# A nanobody against an IS402-like domain, mutant by mutant

Our target is an insertion element IS402-like domain-containing protein from Burkholderiaceae: MLQIPLTDADWARVQSLFPVVSSGRGRPRRSDREILNAILWVQQTKEKWHRLPATFPPQQTCYLRYMAWKKTGVLDQVNERLPLCDHELSTC

Our starting nanobody is: ELQLVESGGGLVQAGGSLTVSCAASGFEVDMFITGWSRQAPGKERELVAGIRMSDETKYADTVKGRFTISRDNAKNTLYLQMNSLKPEDTAMYYCARLISLSTTGAKAGYWGQGTQVTVSG

Modelled complex:
């Protein structure tokens, strides 16, 4: 089970999937990382998007980015690089 | 509670068709990589088919062209359509939520109890 927010070590495993944003130039890199944290939180907790805690970016922003990253395969690559279910494998 | 429940297995003649289903609860099937594996008696479990969140699919060479994986997100259900079945397809078929799906195979985080498919003739 991943720590959410991601540790720096886990973020480093996926960082290359999130290149420097050309649109919104000058914005802090934290927006992609923070949005990914929200997506992973929803994945792990099984909660609805409207339940996303206010400590994450706005839910509509996170949801739209989730849909885009799902369609382009970015989330598939995140799953392959991060250990999402290590405790659950041990309990089989 | 996370659960994967396979159904639809049975006895079928060689050359026949069968669809197996996997009802998922405790997670959304389109938020994870999912798939099917199988295990024949005395053999190692092998990946049969996988489907990514992007809808990209992967098949074992032994089933390519004959099997089709799909999912119905509204029903939260994963399917495996099996056509042109052969006796060597006889196995227990397991639905899985996968950790990874790569050229070297797949890792499962969860799997169900399985449904038996037996191909005679």
């Amino acid at each position: 089970m991943l720590q959410i927010p991601l540790t720096d070590a886990d973020w480093a495993r996926v960082q290359s999937l999130f290149p420097v944003v050309s649109s919104g130039r000058g914005r802090p890199r934290r927006s992609d990382r923070e949005i990914l944290n929200a997506i992973l939180w929803v994945q792990q907790t099984k909660e609805k998007w409207h339940r996303l805690p206010a400590t994450f970016p706005p839910q509509q922003t996170c949801y739209l980015r989730y849909m885009a990253w799902k369609k382009t395969g970015v989330l598939d690559q995140v799953n392959e690089r991060l250990p999402l279910c290590d405790h659950e494998l041990s309990t089989c | 509670e996370l659960q994967l429940v396979e159904s639809g297995g049975g006895l079928v003649q060689a050359g026949g068709s069968l669809t197996v289903s996997c009802a998922a609860s405790g997670f959304e099937v389109d938020m994870f990589i999912t798939g099917w594996s199988r295990q024949a008696p005395g053999k190692e479990r092998e990946l049969v088919a996988g489907i990514r969140m992007s809808d990209e699919t992967k098949y074992a060479d032994t089933v390519k062209g004959r099997f089709t994986i799909s999912r119905d997100n509204a029903k939260n259900t994963l399917y495996l359509q099996m056509n042109s079945l052969k006796p060597e397809d006889t196995a227990m078929y397991y639905c899985a939520r996968l950790i990874s799906l790569s050229t070297t195979g797949a890792k499962a985080g969860y799997w169900g109890q399985g449904t038996q498919v037996t191909v005679s003739g």

We number each chain sequentially, without an antibody scheme. Every structure and binding change here is computed, not measured.

The site is largely helical. The binder's first loop, CDR1, meets target Val42, Gln43, Tyr66 and Lys70. CDR2 lies along the target from Lys70 to Glu80, and CDR3 reaches target Cys85, Glu88 and Leu89. All mutations are in the binder, each made on the running best.

## p.Ser54Thr/p.Ala108Lys

Ser54 in CDR2 hydrogen-bonds to target Asp76, while Ala108 in CDR3 grazes target Leu89. The predicted effect is unfavorable for binding. The mutant cannot be placed reliably, so we cannot tell which mutation is responsible.

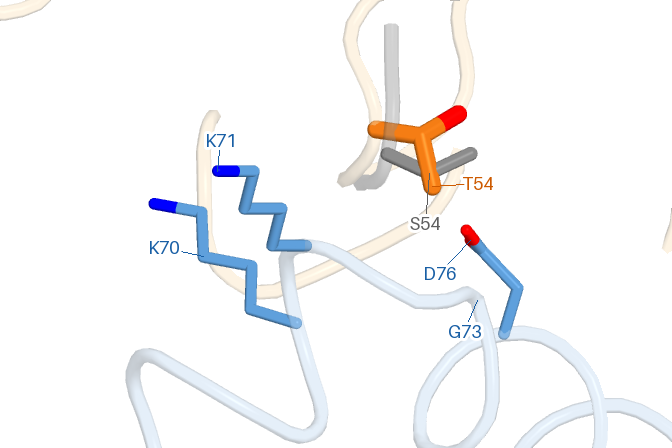
Here is p.Ser54Thr, old side chain gray and new orange, with target Lys70, Lys71 and Asp76 in blue. Each close-up shows one of several predicted models, with close polar atoms joined by dashes; the text goes by what most predictions agree on, which may be fewer bonds.

## p.Ser54Arg/p.Ser100Asn

Ser54, the partner of target Asp76, now changes alongside Ser100, a CDR3 residue without a lasting contact. What this does, basically, is reduce predicted binding. The pose is uncertain, but arginine may be too long to replace serine's close hydrogen bond.

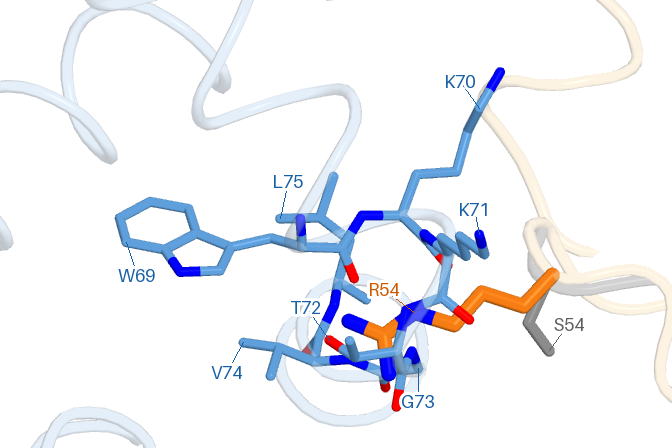
Laid onto the earlier pose, p.Ser54Arg appears with target Trp69 through Leu75.

## p.Tyr110Thr

Tyr110 in CDR3 rests against target Glu88. Once threonine is introduced, the modelled binder is neither tighter nor weaker, and we keep tyrosine. Threonine only brushes that glutamate, and binder Ile99 loses its packing against target Cys85, suggesting that neither contact contributes much.

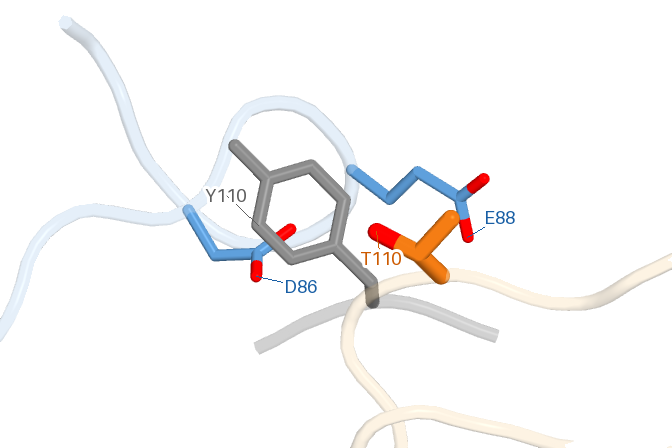
We see p.Tyr110Thr with target Asp86 and Glu88.

## p.Asp30Gly/p.Arg97Trp

Both original residues form salt bridges: Asp30 in CDR1 with target Lys70, and Arg97 in CDR3 with target Glu88. Following these mutations, the target is expected to be bound worse than by the running best. No dependable pose emerges, though neither replacement can form a salt bridge, which plausibly explains the loss.

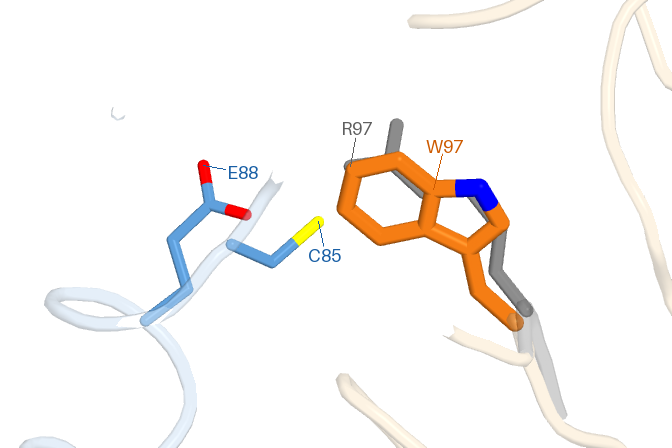
On the earlier pose, p.Arg97Trp is shown with target Cys85 and Glu88.

## p.Glu28Thr/p.Gly109Leu

Glu28 in CDR1 has no regular partner, and Gly109 in CDR3 skims target Glu88 and Leu89. Incorporating this pair boosts predicted affinity, so we carry both forward.

The binder shifts. Thr28 grazes target Lys46, Leu109 holds no lasting contact, and the binder's framework Arg71 approaches the similarly charged target Lys70. These contacts do not explain the gain.

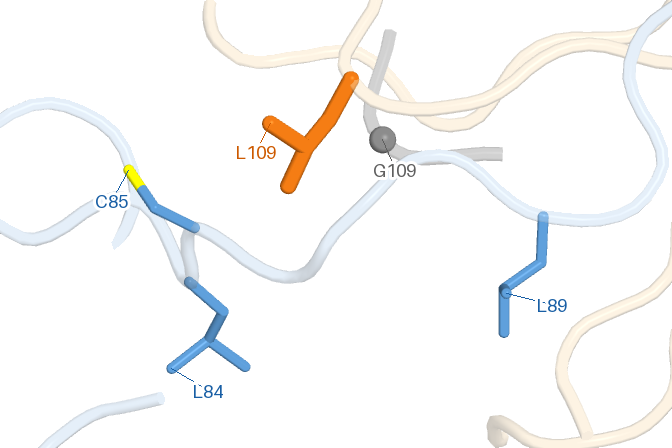
Here is p.Gly109Leu with target Leu84, Cys85 and Leu89.

## p.Ser54Tyr/p.Leu101Tyr

Ser54 makes a backbone hydrogen bond to target Asp76, and Leu101 in CDR3 lightly touches target Glu80. The computed effect is strongly unfavorable. The binder finds no clear placement; perhaps a ring is too bulky at one or both positions.

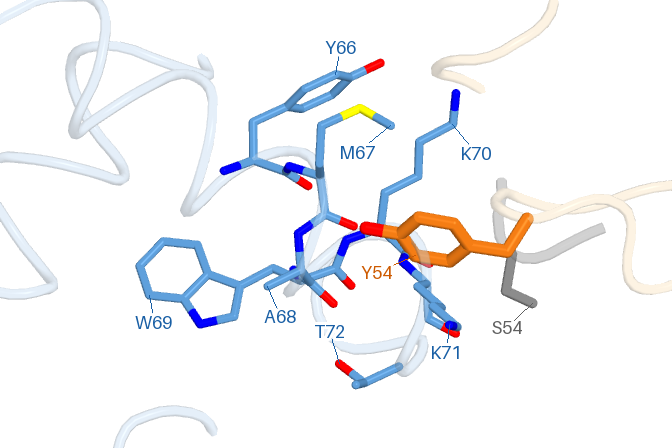
Overlaid on the earlier pose, p.Ser54Tyr appears with target Tyr66 through Thr72.

## p.Met31Phe

Met31 in CDR1 nestles against target Val42, Gln43 and Tyr66, with backbone hydrogen bonds to target Gln43 and Asn79. What phenylalanine does is reduce predicted binding. It keeps the same packing partners, but the binder moves and the Asn79 bond disappears. Flexible methionine probably fits here more easily than a rigid ring.

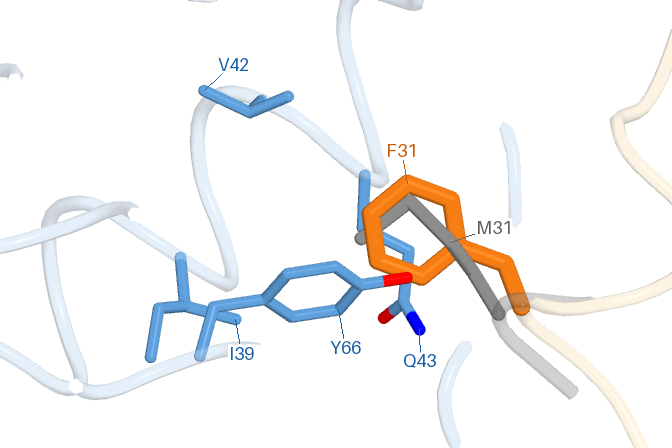
We see p.Met31Phe with target Ile39, Val42, Gln43 and Tyr66.

## p.Leu109Asp

Leu109 in CDR3 has no consistent contact with the target. Once aspartate is introduced, the nanobody becomes a far weaker binder in the prediction, with no trustworthy pose. The charge may be repelled by target Asp86 and Glu88, or may disturb the binder's own loop.

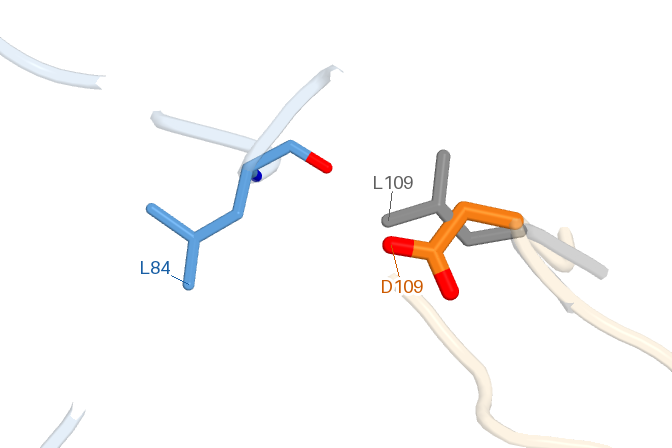
Laid onto the earlier pose, p.Leu109Asp is shown with target Leu84.

## p.Phe32Tyr

Phe32 in CDR1 lies against target Gln43 and Leu84. Following this mutation, the target is predicted to be bound better, and tyrosine joins the running best. The ring keeps only its Gln43 packing. A hydroxyl might suit these partly polar surroundings, but no new hydrogen bond accounts for the gain.

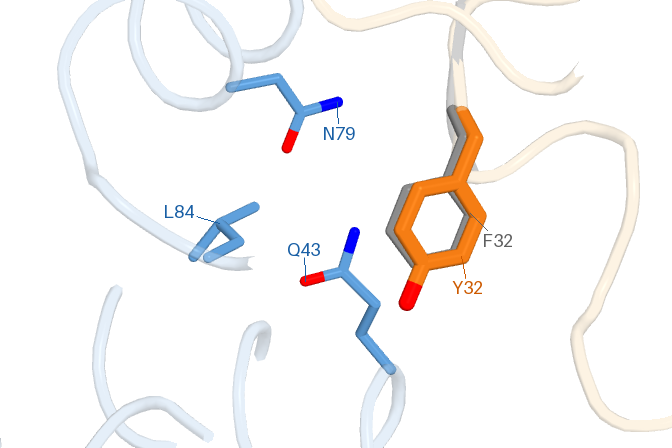
Here is p.Phe32Tyr with target Gln43, Asn79 and Leu84.

## p.Ile33Thr/p.Tyr110Arg

Ile33 in CDR1 brushes target Asp76, Asn79 and Glu80, while Tyr110 now just reaches target His87 and Glu88. Incorporating both mutations greatly boosts computed affinity, and we keep them.

Thr33 only grazes target Asp76, and Arg110 has no stable partner. But the binder repositions: its Met31 gains a backbone hydrogen bond to target Asn79, and its Arg52 a salt bridge with target Asp76. The smaller threonine may let its neighbors settle, and arginine may suit the target's acidic stretch. We cannot separate their contributions.

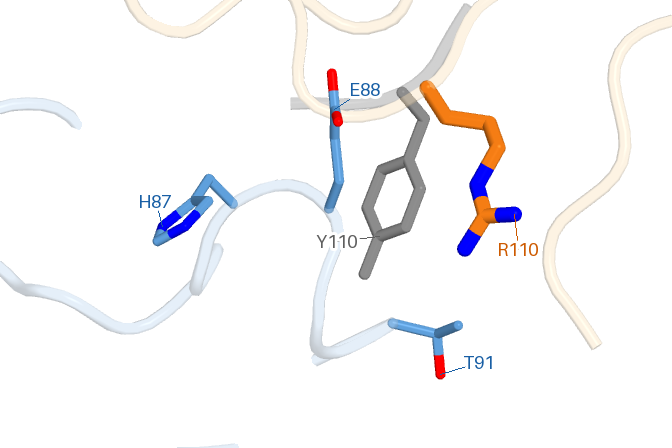
We see p.Tyr110Arg with target His87, Glu88 and Thr91.

## p.Gly26Ser/p.Arg52Pro

Gly26 in CDR1 skims target Lys46, and Arg52 in CDR2 forms salt bridges with target Asp76 and Glu80. The predicted effect is neutral, so the running best stands. Serine keeps the light contact and proline loses both bridges, while binder Met53 gains packing against target Tyr66. That packing may compensate, or the bridges may be worth little.

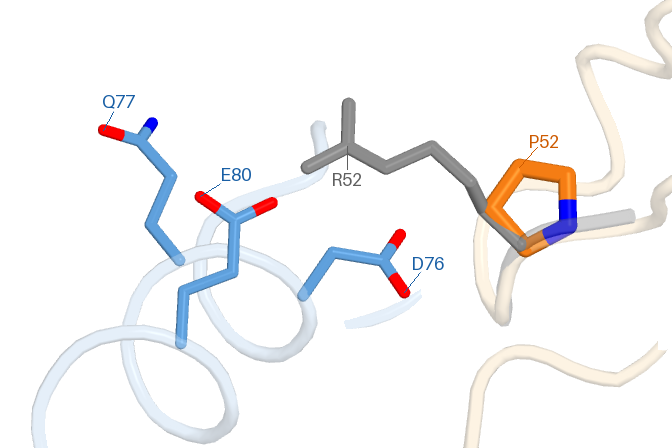
Here is p.Arg52Pro with target Asp76, Gln77 and Glu80.

## p.Arg97Gln/p.Arg110Glu

In CDR3, Arg97 now only brushes target Cys85 and Cys92, and Arg110 lacks a regular partner. What this pair does is sharply reduce modelled binding.

Gln97 grazes target Lys46, Glu110 stays unengaged, and the pose moves. Binder Tyr32 gains a hydrogen bond to the target's Gln43 backbone, but Met31 loses its bond to target Asn79, and target Asp76 loses its bridge to Arg52 and packing with Met53. Making CDR3 more negative may unsettle the whole interface.

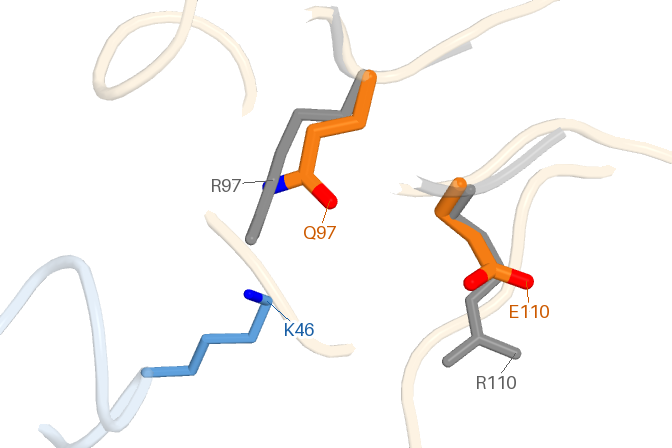
With the old binder laid onto the new pose, p.Arg97Gln/p.Arg110Glu appears with target Lys46.

## p.Met31Phe/p.Tyr32Phe

Both CDR1 residues rest against target Gln43; Met31 also touches target Tyr66 and makes backbone hydrogen bonds to target Gln43 and Asn79. Once both become phenylalanine, the binder is predicted to be weaker.

Packing spreads to target Val42, Asn79 and Leu84, yet the Gln43 hydrogen bond goes, as does binder Asp30's packing against target Lys70. Position 31 is the likelier cause, since phenylalanine there also hurts alone.

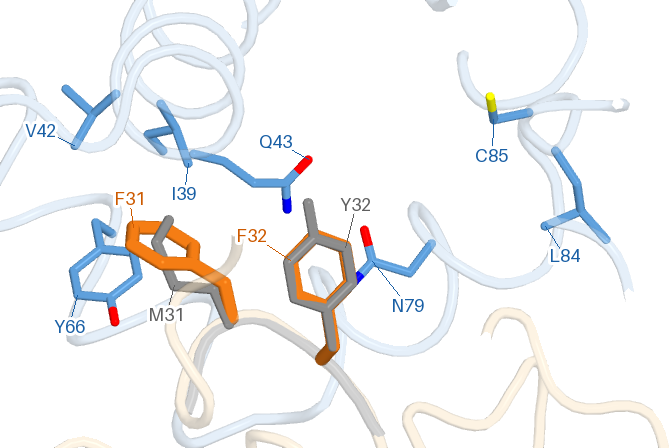
We see p.Met31Phe/p.Tyr32Phe with target Val42, Gln43, Tyr66 and Asn79.

## p.Tyr32Asn/p.Arg97Val

Tyr32 leans on target Gln43, and Arg97 skims target Cys85 and Cys92. Following these mutations, the target is expected to be bound far worse. The pose is unresolved; losing the ring, the positive charge or both could be responsible.

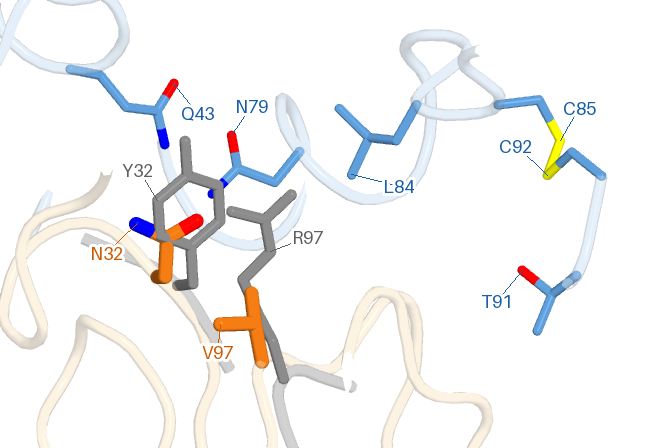
Here is p.Tyr32Asn/p.Arg97Val with target Gln43, Asn79, Cys85 and Cys92.

## p.Ser54Lys/p.Arg97Lys

Ser54 has its backbone hydrogen bond to target Asp76, and Arg97 its glancing contacts with the target's cysteines. Incorporating both lysines greatly reduces predicted affinity, leaving no reliable pose. Position 97 keeps its charge, so suspicion leans toward position 54, where a long, positive side chain would approach target Lys70 and Lys71.

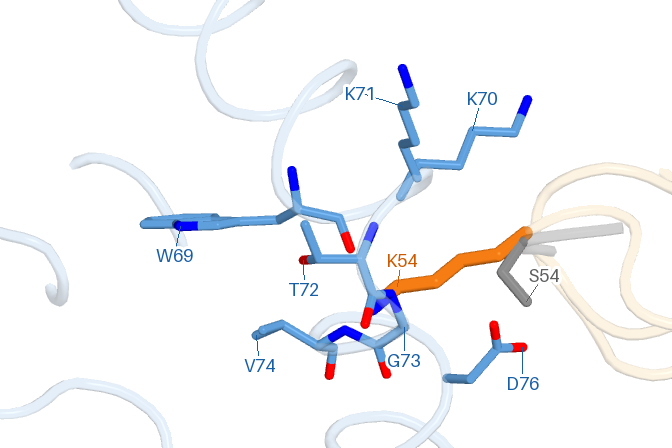
On the earlier pose, p.Ser54Lys is shown with target Lys70, Lys71 and Asp76.

## p.Tyr32Phe

Tyr32, lying against target Gln43, now changes alone. The computed effect is neutral, and tyrosine stays. Phenylalanine makes the same contact, suggesting that the hydroxyl's earlier advantage depends on the surrounding design.

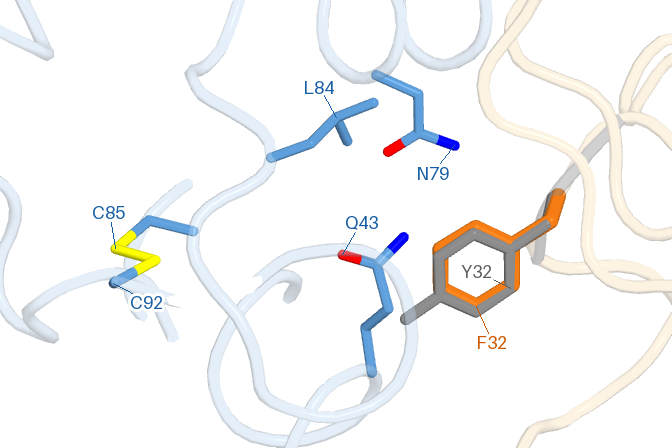
We see p.Tyr32Phe with target Gln43, Asn79 and Leu84.

## What this target wants

The overall best carries p.Glu28Thr/p.Phe32Tyr/p.Ile33Thr/p.Gly109Leu/p.Tyr110Arg and is predicted to bind far better than the start: ELQLVESGGGLVQAGGSLTVSCAASGFTVDMYTTGWSRQAPGKERELVAGIRMSDETKYADTVKGRFTISRDNAKNTLYLQMNSLKPEDTAMYYCARLISLSTTGAKALRWGQGTQVTVSG

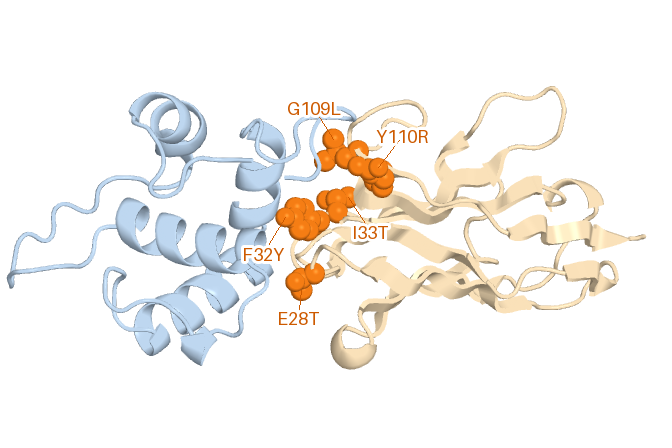
The whole complex shows the target in pale blue and the binder in pale orange, with side chains that differ from the start as orange spheres.

In this confidently predicted interface, CDR1 and CDR2 make most of the contacts. Binder Asp30 pairs with target Lys70, Met31 and Tyr32 cover target Gln43, and Arg52, Met53 and Ser54 gather around target Asp76. Elsewhere, binder Leu2 meets target Thr91, and Ser100 meets target Glu80.

The predictions favor flexible methionine over phenylalanine at binder position 31, and accept tyrosine or phenylalanine at 32. Paired mutations point more tentatively to aspartate at 30, threonine at 28 and 33, small serine at 54, leucine at 109, and arginine at 97 and 110. Hydrophobic Met53 is well packed but untested, while Arg52's salt bridges appear dispensable.

They disfavor making CDR3 more negative, even where it hardly touches the target. Enlarging position 54 also looks best avoided: every mutant that does so fares worse, although always with a second mutation alongside.